Recognition of a helix-turn-helix protein by an antibody Fv

The target is a helix-turn-helix protein from Acidaminococcaceae, possibly a single domain of a longer chain. Its sequence is: MDILEKECRRIGLNIMFRRKELQMTQETLASLSGVSRSRISDIERGREVFKISSLMLIAEALQIDYRELLK

The site is a mostly helical surface where nonpolar side chains lie among polar and acidic ones. The binder is an antibody Fv with this starting sequence: VH: QVQLVETGGGLVQPGGSLRLSCEASEITINKYMMTWVRQAPGKGLEWVSLIYPSGNTRLSDSLKGRFTVSRDNSKNTMNLEMNSLRAGDTAVYYCARLSVKKGGSFDVWGQGTTVTVSS VL: AIQLTQSPSSLSASVGDRVTITCQATHDIGSSLNWYQQKPGKAPKLLIYDASNLQTGVPSRFSGSGFGTTFTFTISSLQPEDIATYFCHQPENRTWIFGPGTKVEIK

Binder residues carry the prefix H: for the heavy chain or L: for the light chain, target residues have no prefix, and numbering is sequential along each chain. Every structure and effect described here is computed rather than measured.

At the start, H:Leu98, H:Val100 and L:Trp96 gather around the target's Leu32, with H:Val100 also touching Met24 and H:Lys101 lying against Gln23. In CDR-H2, H:Ser54 and H:Asn56 hydrogen-bond to Glu60, H:Tyr52 rests against it, and H:Pro53 meets Gln63. H:Met33 covers Ala61, while the light chain forms hydrogen bonds to Glu27 and Ser31. Each trial alters the parent sequence, meaning the best design so far.

With H:S54A, H:L98Y and L:S32P in place, the binder of the first trial is predicted to fall far short of the parent sequence. The changes remove the hydroxyls that bond to Glu60 and Ser31 and put a bulky ring where leucine meets Leu32. Any of these could be costly, but the variant has no reliably modelled placement from which to tell them apart.

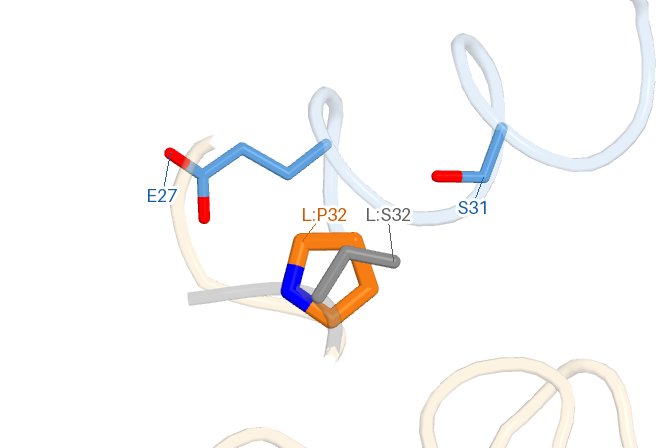
L:S32P near Glu27 and Ser31, with the variant laid onto the parent's pose; in the close-ups the old side chain is gray, the new one orange and target residues blue. The close-ups each come from a single predicted structure, whose polar contacts are dashed; a bond that most other predictions lack is treated as absent in the text.

The combination of H:T28P, H:F106L and L:P91L, compared with the parent sequence, is predicted to enhance affinity for the target. Neither heavy-chain position makes a lasting contact before or after. In CDR-L3, L:Pro91 only grazes Ser31 and Leu32, whereas leucine lies against both and forms a backbone hydrogen bond to Ser31. Nearby, L:Arg94 gains a main-chain bond with Ser31 and contact with Leu32 and Ser33, while L:Ser32 and L:Gln90 lose their bonds to Ser31 and L:Asn93 leaves Leu32. Replacing proline frees a backbone amide and may let the loop settle more closely, although that change is not tested alone. All three changes enter the parent sequence.

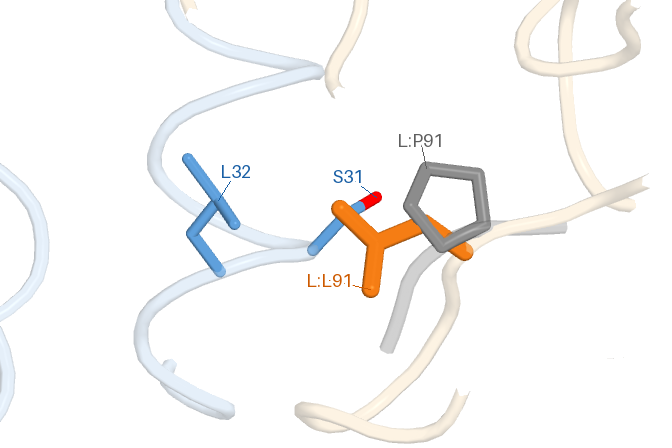
L:P91L beside the target's Ser31 and Leu32.

Against the target, the variant with H:Y52F, L:L91V and L:N93D is predicted to perform far worse than the parent sequence. The Fv is modelled in a different position. H:Phe52 meets Phe17 and Glu21 in place of Glu60, and L:Val91 leaves Ser31 and Leu32 for Phe17. L:Asp93, whose predecessor brushes Ser31 and Gly34, forms a salt bridge with Arg19, makes a backbone bond to Lys20 and touches Gln26, but sits near the like charge of Glu44. These contacts apparently do not make up for the original site.

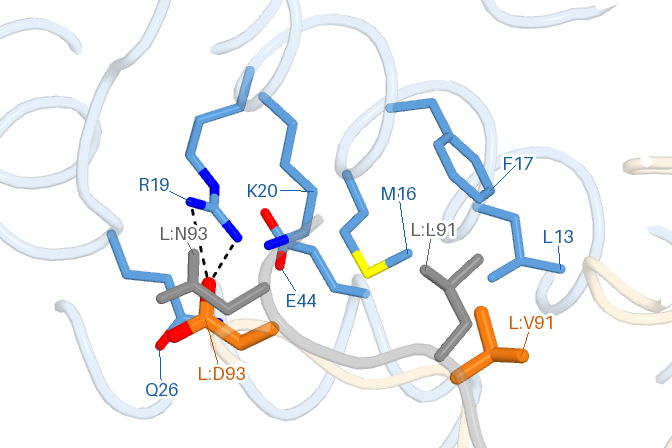
L:N93D and L:L91V near Phe17, Arg19, Lys20, Gln26 and Glu44, with the parent laid onto the new pose.

With H:N56K, the modelled complex seems much more loosely bound. Asparagine touches Glu60 and hydrogen-bonds to it; lysine keeps the touch and forms a salt bridge, and H:Met33 gains contact with Leu32. The contacts alone do not explain the loss. One possibility is that a long, flexible, charged side chain pays more to shed water and hold still than the ion pair returns.

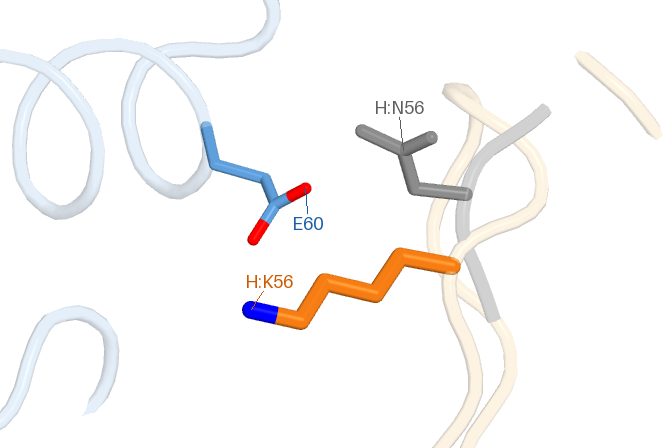
H:N56K beside the target's Glu60.

What H:M33L, H:S54N and L:S31I do together is sharply reduce predicted binding. H:Leu33 touches Gln63 where methionine covers Ala61, H:Asn54 retains a hydrogen bond to Glu60, and the light-chain position has no stable contact in either parent or variant. Uncovering Ala61 may matter, or asparagine may fit beside Glu60 less well than serine, but the trial cannot separate these effects.

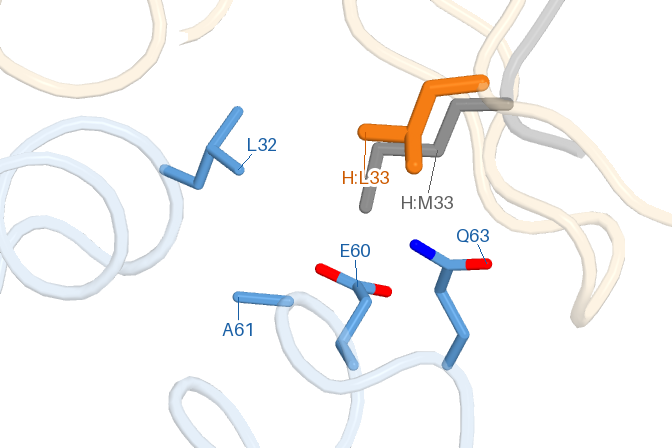
H:M33L among Leu32, Glu60, Ala61 and Gln63 of the target.

With H:Y32M in place, the binder is expected to match the parent sequence. This CDR-H1 tyrosine only skims Gln63, and methionine makes no persistent contact. Elsewhere L:Arg94 gains Gly34 and loses Leu32, and H:Met33 loses Ala61, which suggests that the Ala61 contact alone does not account for the previous result. The parent keeps its tyrosine.

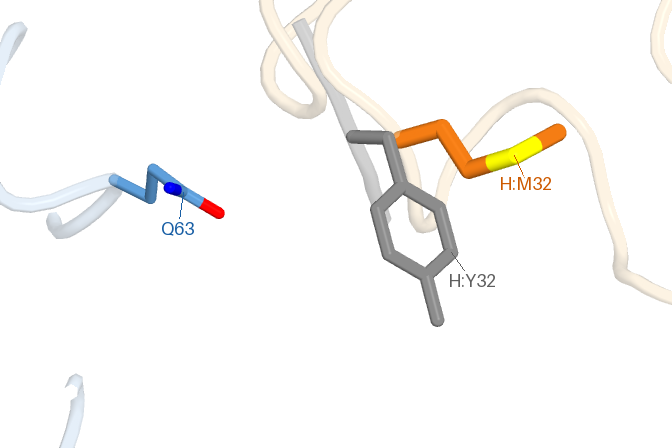
H:Y32M near the target's Gln63.

L:G30R, compared with the parent sequence, is predicted to enhance affinity. Glycine at this CDR-L1 position scarcely reaches Glu27, while arginine lies along Glu27 and Arg37 and forms a salt bridge with the glutamate. The added packing and charge pairing seem to outweigh the nearby positive charge of Arg37. Unlike the lysine tried at Glu60, this side chain makes its salt bridge without displacing an existing hydrogen bond. The change is carried forward.

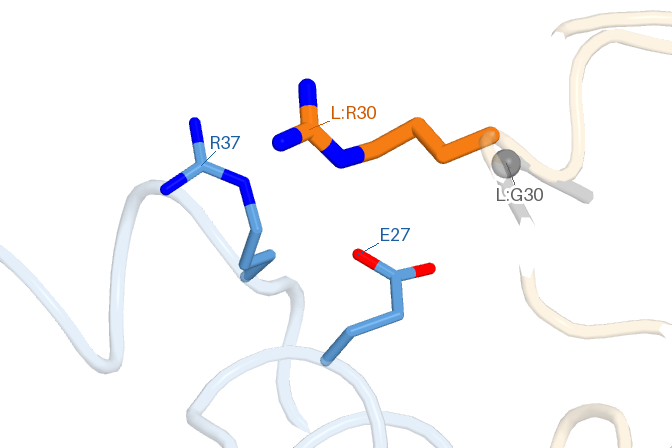
L:G30R with the target's Glu27 and Arg37.

Against the target, the H:Y32F variant is computed to perform on par with the parent sequence. Either ring makes only glancing contact with Gln63, and L:Arg30 slips off Arg37 without evident cost. Together with the methionine result, this suggests a peripheral position that needs neither the hydroxyl nor the ring. The change is not retained.

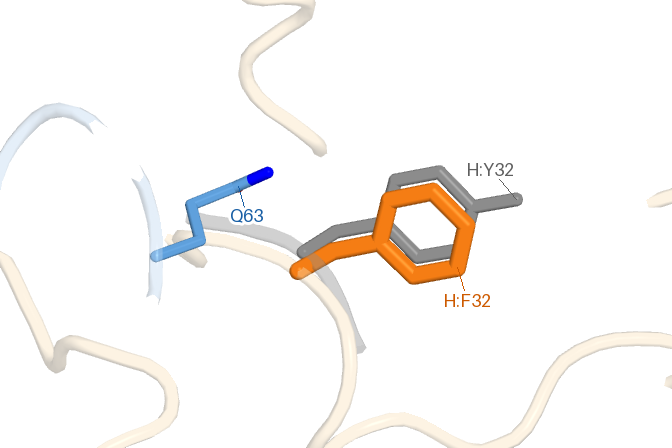
H:Y32F near the target's Gln63.

With H:S54Y, the predicted complex seems far more loosely bound. Tyrosine gives up the serine's hydrogen bond to Glu60 and lies against Gln63 and Ile64, while L:Arg94 picks up a salt bridge with Glu60. The ring probably carries its hydroxyl too far out to serve the carboxylate, and the new contacts do not appear to compensate.

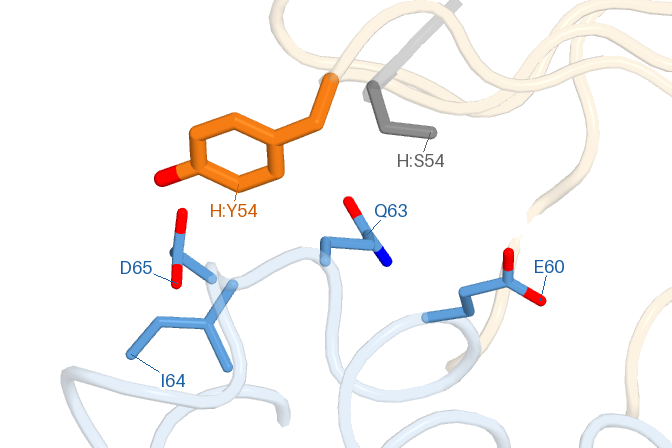
H:S54Y with Glu60, Gln63, Ile64 and Asp65 of the target.

The joint effect of H:L98D, H:G103L and L:R30Q is to reduce predicted binding greatly. In the parent, H:Leu98 rests on Leu32, H:Gly103 just reaches Thr28, and L:Arg30 pairs with Glu27. No dependable arrangement emerges for the variant, so its contacts are unknown. A carboxylate facing Leu32, extra bulk in CDR-H3 and the loss of the ion pair are all plausible liabilities.

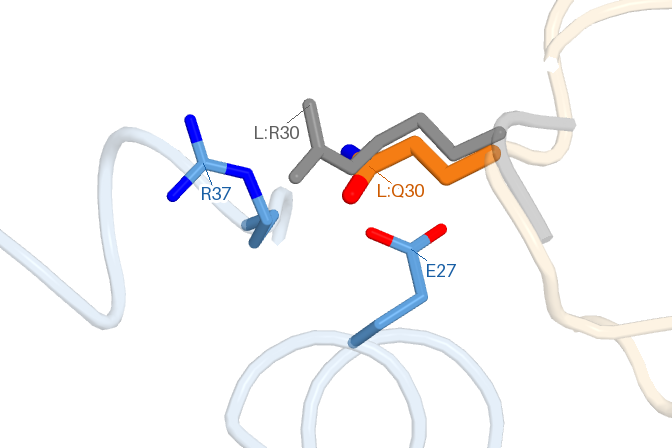
L:R30Q near Glu27 and Arg37, with the variant laid onto the parent's pose.

With H:V100F, L:R30N and L:L91Q in place, the binder is predicted to underperform the parent sequence by a wide margin. Its placement is again uncertain. Phenylalanine may crowd the space that valine fills against Met24 and Leu32, asparagine cannot form a salt bridge with Glu27, and glutamine puts a polar group where leucine meets Ser31 and Leu32. None can be singled out.

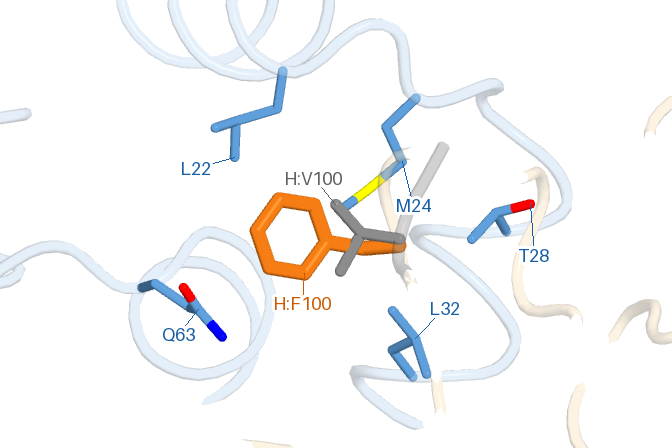
H:V100F with Leu22, Met24, Thr28, Leu32 and Gln63 of the target.

H:S54A alone, compared with the parent sequence, is predicted to reduce affinity severely. Removing the hydroxyl abolishes the hydrogen bond to Glu60 and leaves alanine without a regular partner. Since no bulk is added, the lost bond is the likeliest cause. This change could have been enough to produce the outcome of the first trial, though the parent there differs.

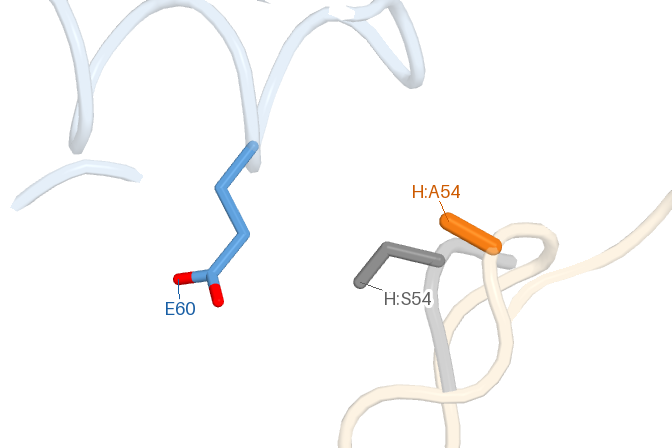
H:S54A beside the target's Glu60.

Against the target, the variant with H:M33F, L:T95R and L:W96D is predicted to perform better than the parent sequence. H:Phe33 keeps the contacts that methionine makes here with Leu32 and Ala61 and extends to Gln63. H:Tyr52 gains a hydrogen bond to the backbone of Leu32, while H:Val100 loses touch with that residue. L:Trp96 by now only brushes Leu32, and neither its replacement nor L:Thr95 or L:Arg95 engages the target consistently. A broad ring spanning the nonpolar patch is an attractive explanation, but indirect effects of the light-chain changes cannot be excluded. All three pass into the parent sequence.

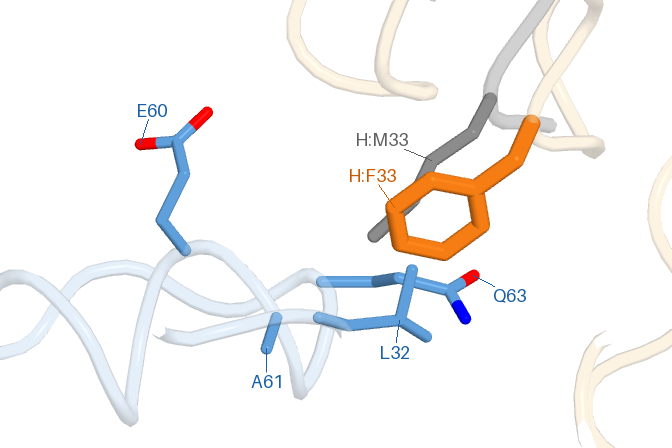
H:M33F among Leu32, Glu60, Ala61 and Gln63 of the target.

With H:P53N, the modelled complex seems more loosely bound. Both residues lie against Gln63, and H:Val100 even regains Leu32, so the contacts offer no clear cause. Proline may help hold CDR-H2 in the shape that presents its neighbours to Glu60.

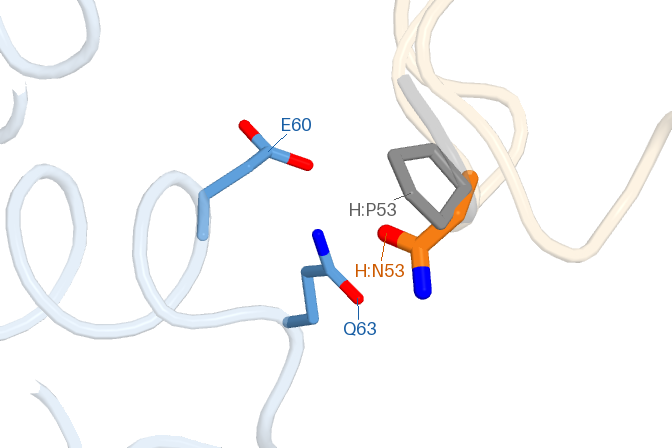
H:P53N near the target's Glu60 and Gln63.

What L:L91F does is reduce predicted binding. Phenylalanine preserves the backbone bond to Ser31 and the contacts with Ser31 and Leu32. L:Arg30 loses contact with Arg37, but the same loss is tolerated with H:Y32F. The contacts therefore leave the result unexplained, and the rigid ring may simply fit less comfortably than leucine.

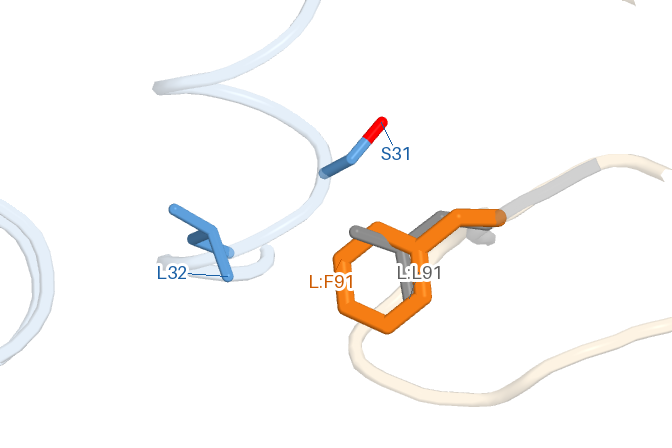
L:L91F beside the target's Ser31 and Leu32.

With L:R94K in place, the binder is expected to match the parent sequence. Lysine keeps the main-chain hydrogen bond with Ser31 and lies against Leu32 and Ser33 as arginine does, which fits a role that either long, basic residue can fill. H:Arg58 gains a salt bridge with Glu60 to no apparent benefit, and the parent is unchanged.

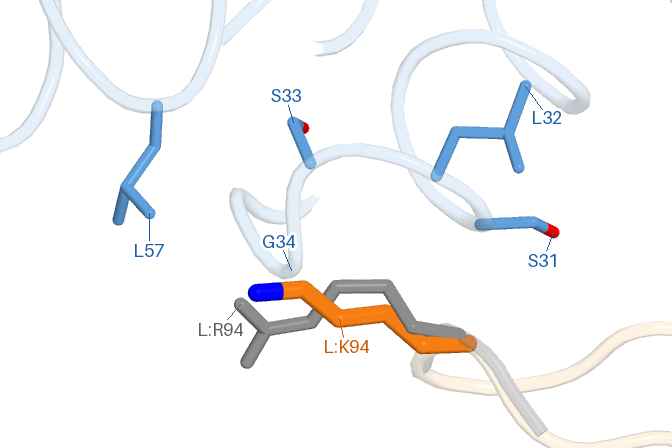
L:R94K with Ser31, Leu32, Ser33, Gly34 and Leu57 of the target.

The best design overall carries H:T28P, H:M33F, H:F106L, L:G30R, L:P91L, L:T95R and L:W96D. Its interface is confidently modelled, and it is predicted to bind far better than the starting Fv. Its sequence is: VH: QVQLVETGGGLVQPGGSLRLSCEASEIPINKYFMTWVRQAPGKGLEWVSLIYPSGNTRLSDSLKGRFTVSRDNSKNTMNLEMNSLRAGDTAVYYCARLSVKKGGSLDVWGQGTTVTVSS VL: AIQLTQSPSSLSASVGDRVTITCQATHDIRSSLNWYQQKPGKAPKLLIYDASNLQTGVPSRFSGSGFGTTFTFTISSLQPEDIATYFCHQLENRRDIFGPGTKVEIK

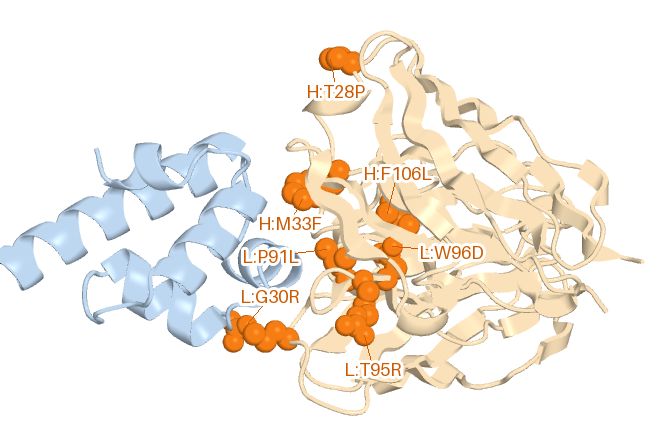
The whole final complex, with the target pale blue, the binder pale orange and the side chains that differ from the start as orange spheres.

For this target, the predictions favor nonpolar cover over Leu32, Ala61 and Met24, provided by H:Phe33, H:Leu98, H:Val100 and L:Leu91. Leucine is preferred to phenylalanine at L:91, while the evidence for the other three comes only from combined changes. CDR-L3 holds the target's Ser31 through backbone hydrogen bonds, with arginine or lysine serving equally at L:94. The two glutamates call for different partners: Glu27 suits the long, positive L:Arg30, whereas Glu60 suits the short, neutral donors H:Ser54 and H:Asn56, with H:Tyr52 and H:Pro53 alongside.

The predictions tolerate methionine or phenylalanine at the peripheral H:32. They disfavor removing or enlarging the serine at H:54, placing lysine at H:56, exchanging the proline at H:53 for asparagine and, less certainly, putting polar or bulkier side chains at H:98, H:100 or L:91. Around Glu60, they favor keeping the existing hydrogen bonds over trading them for a salt bridge or a broader contact.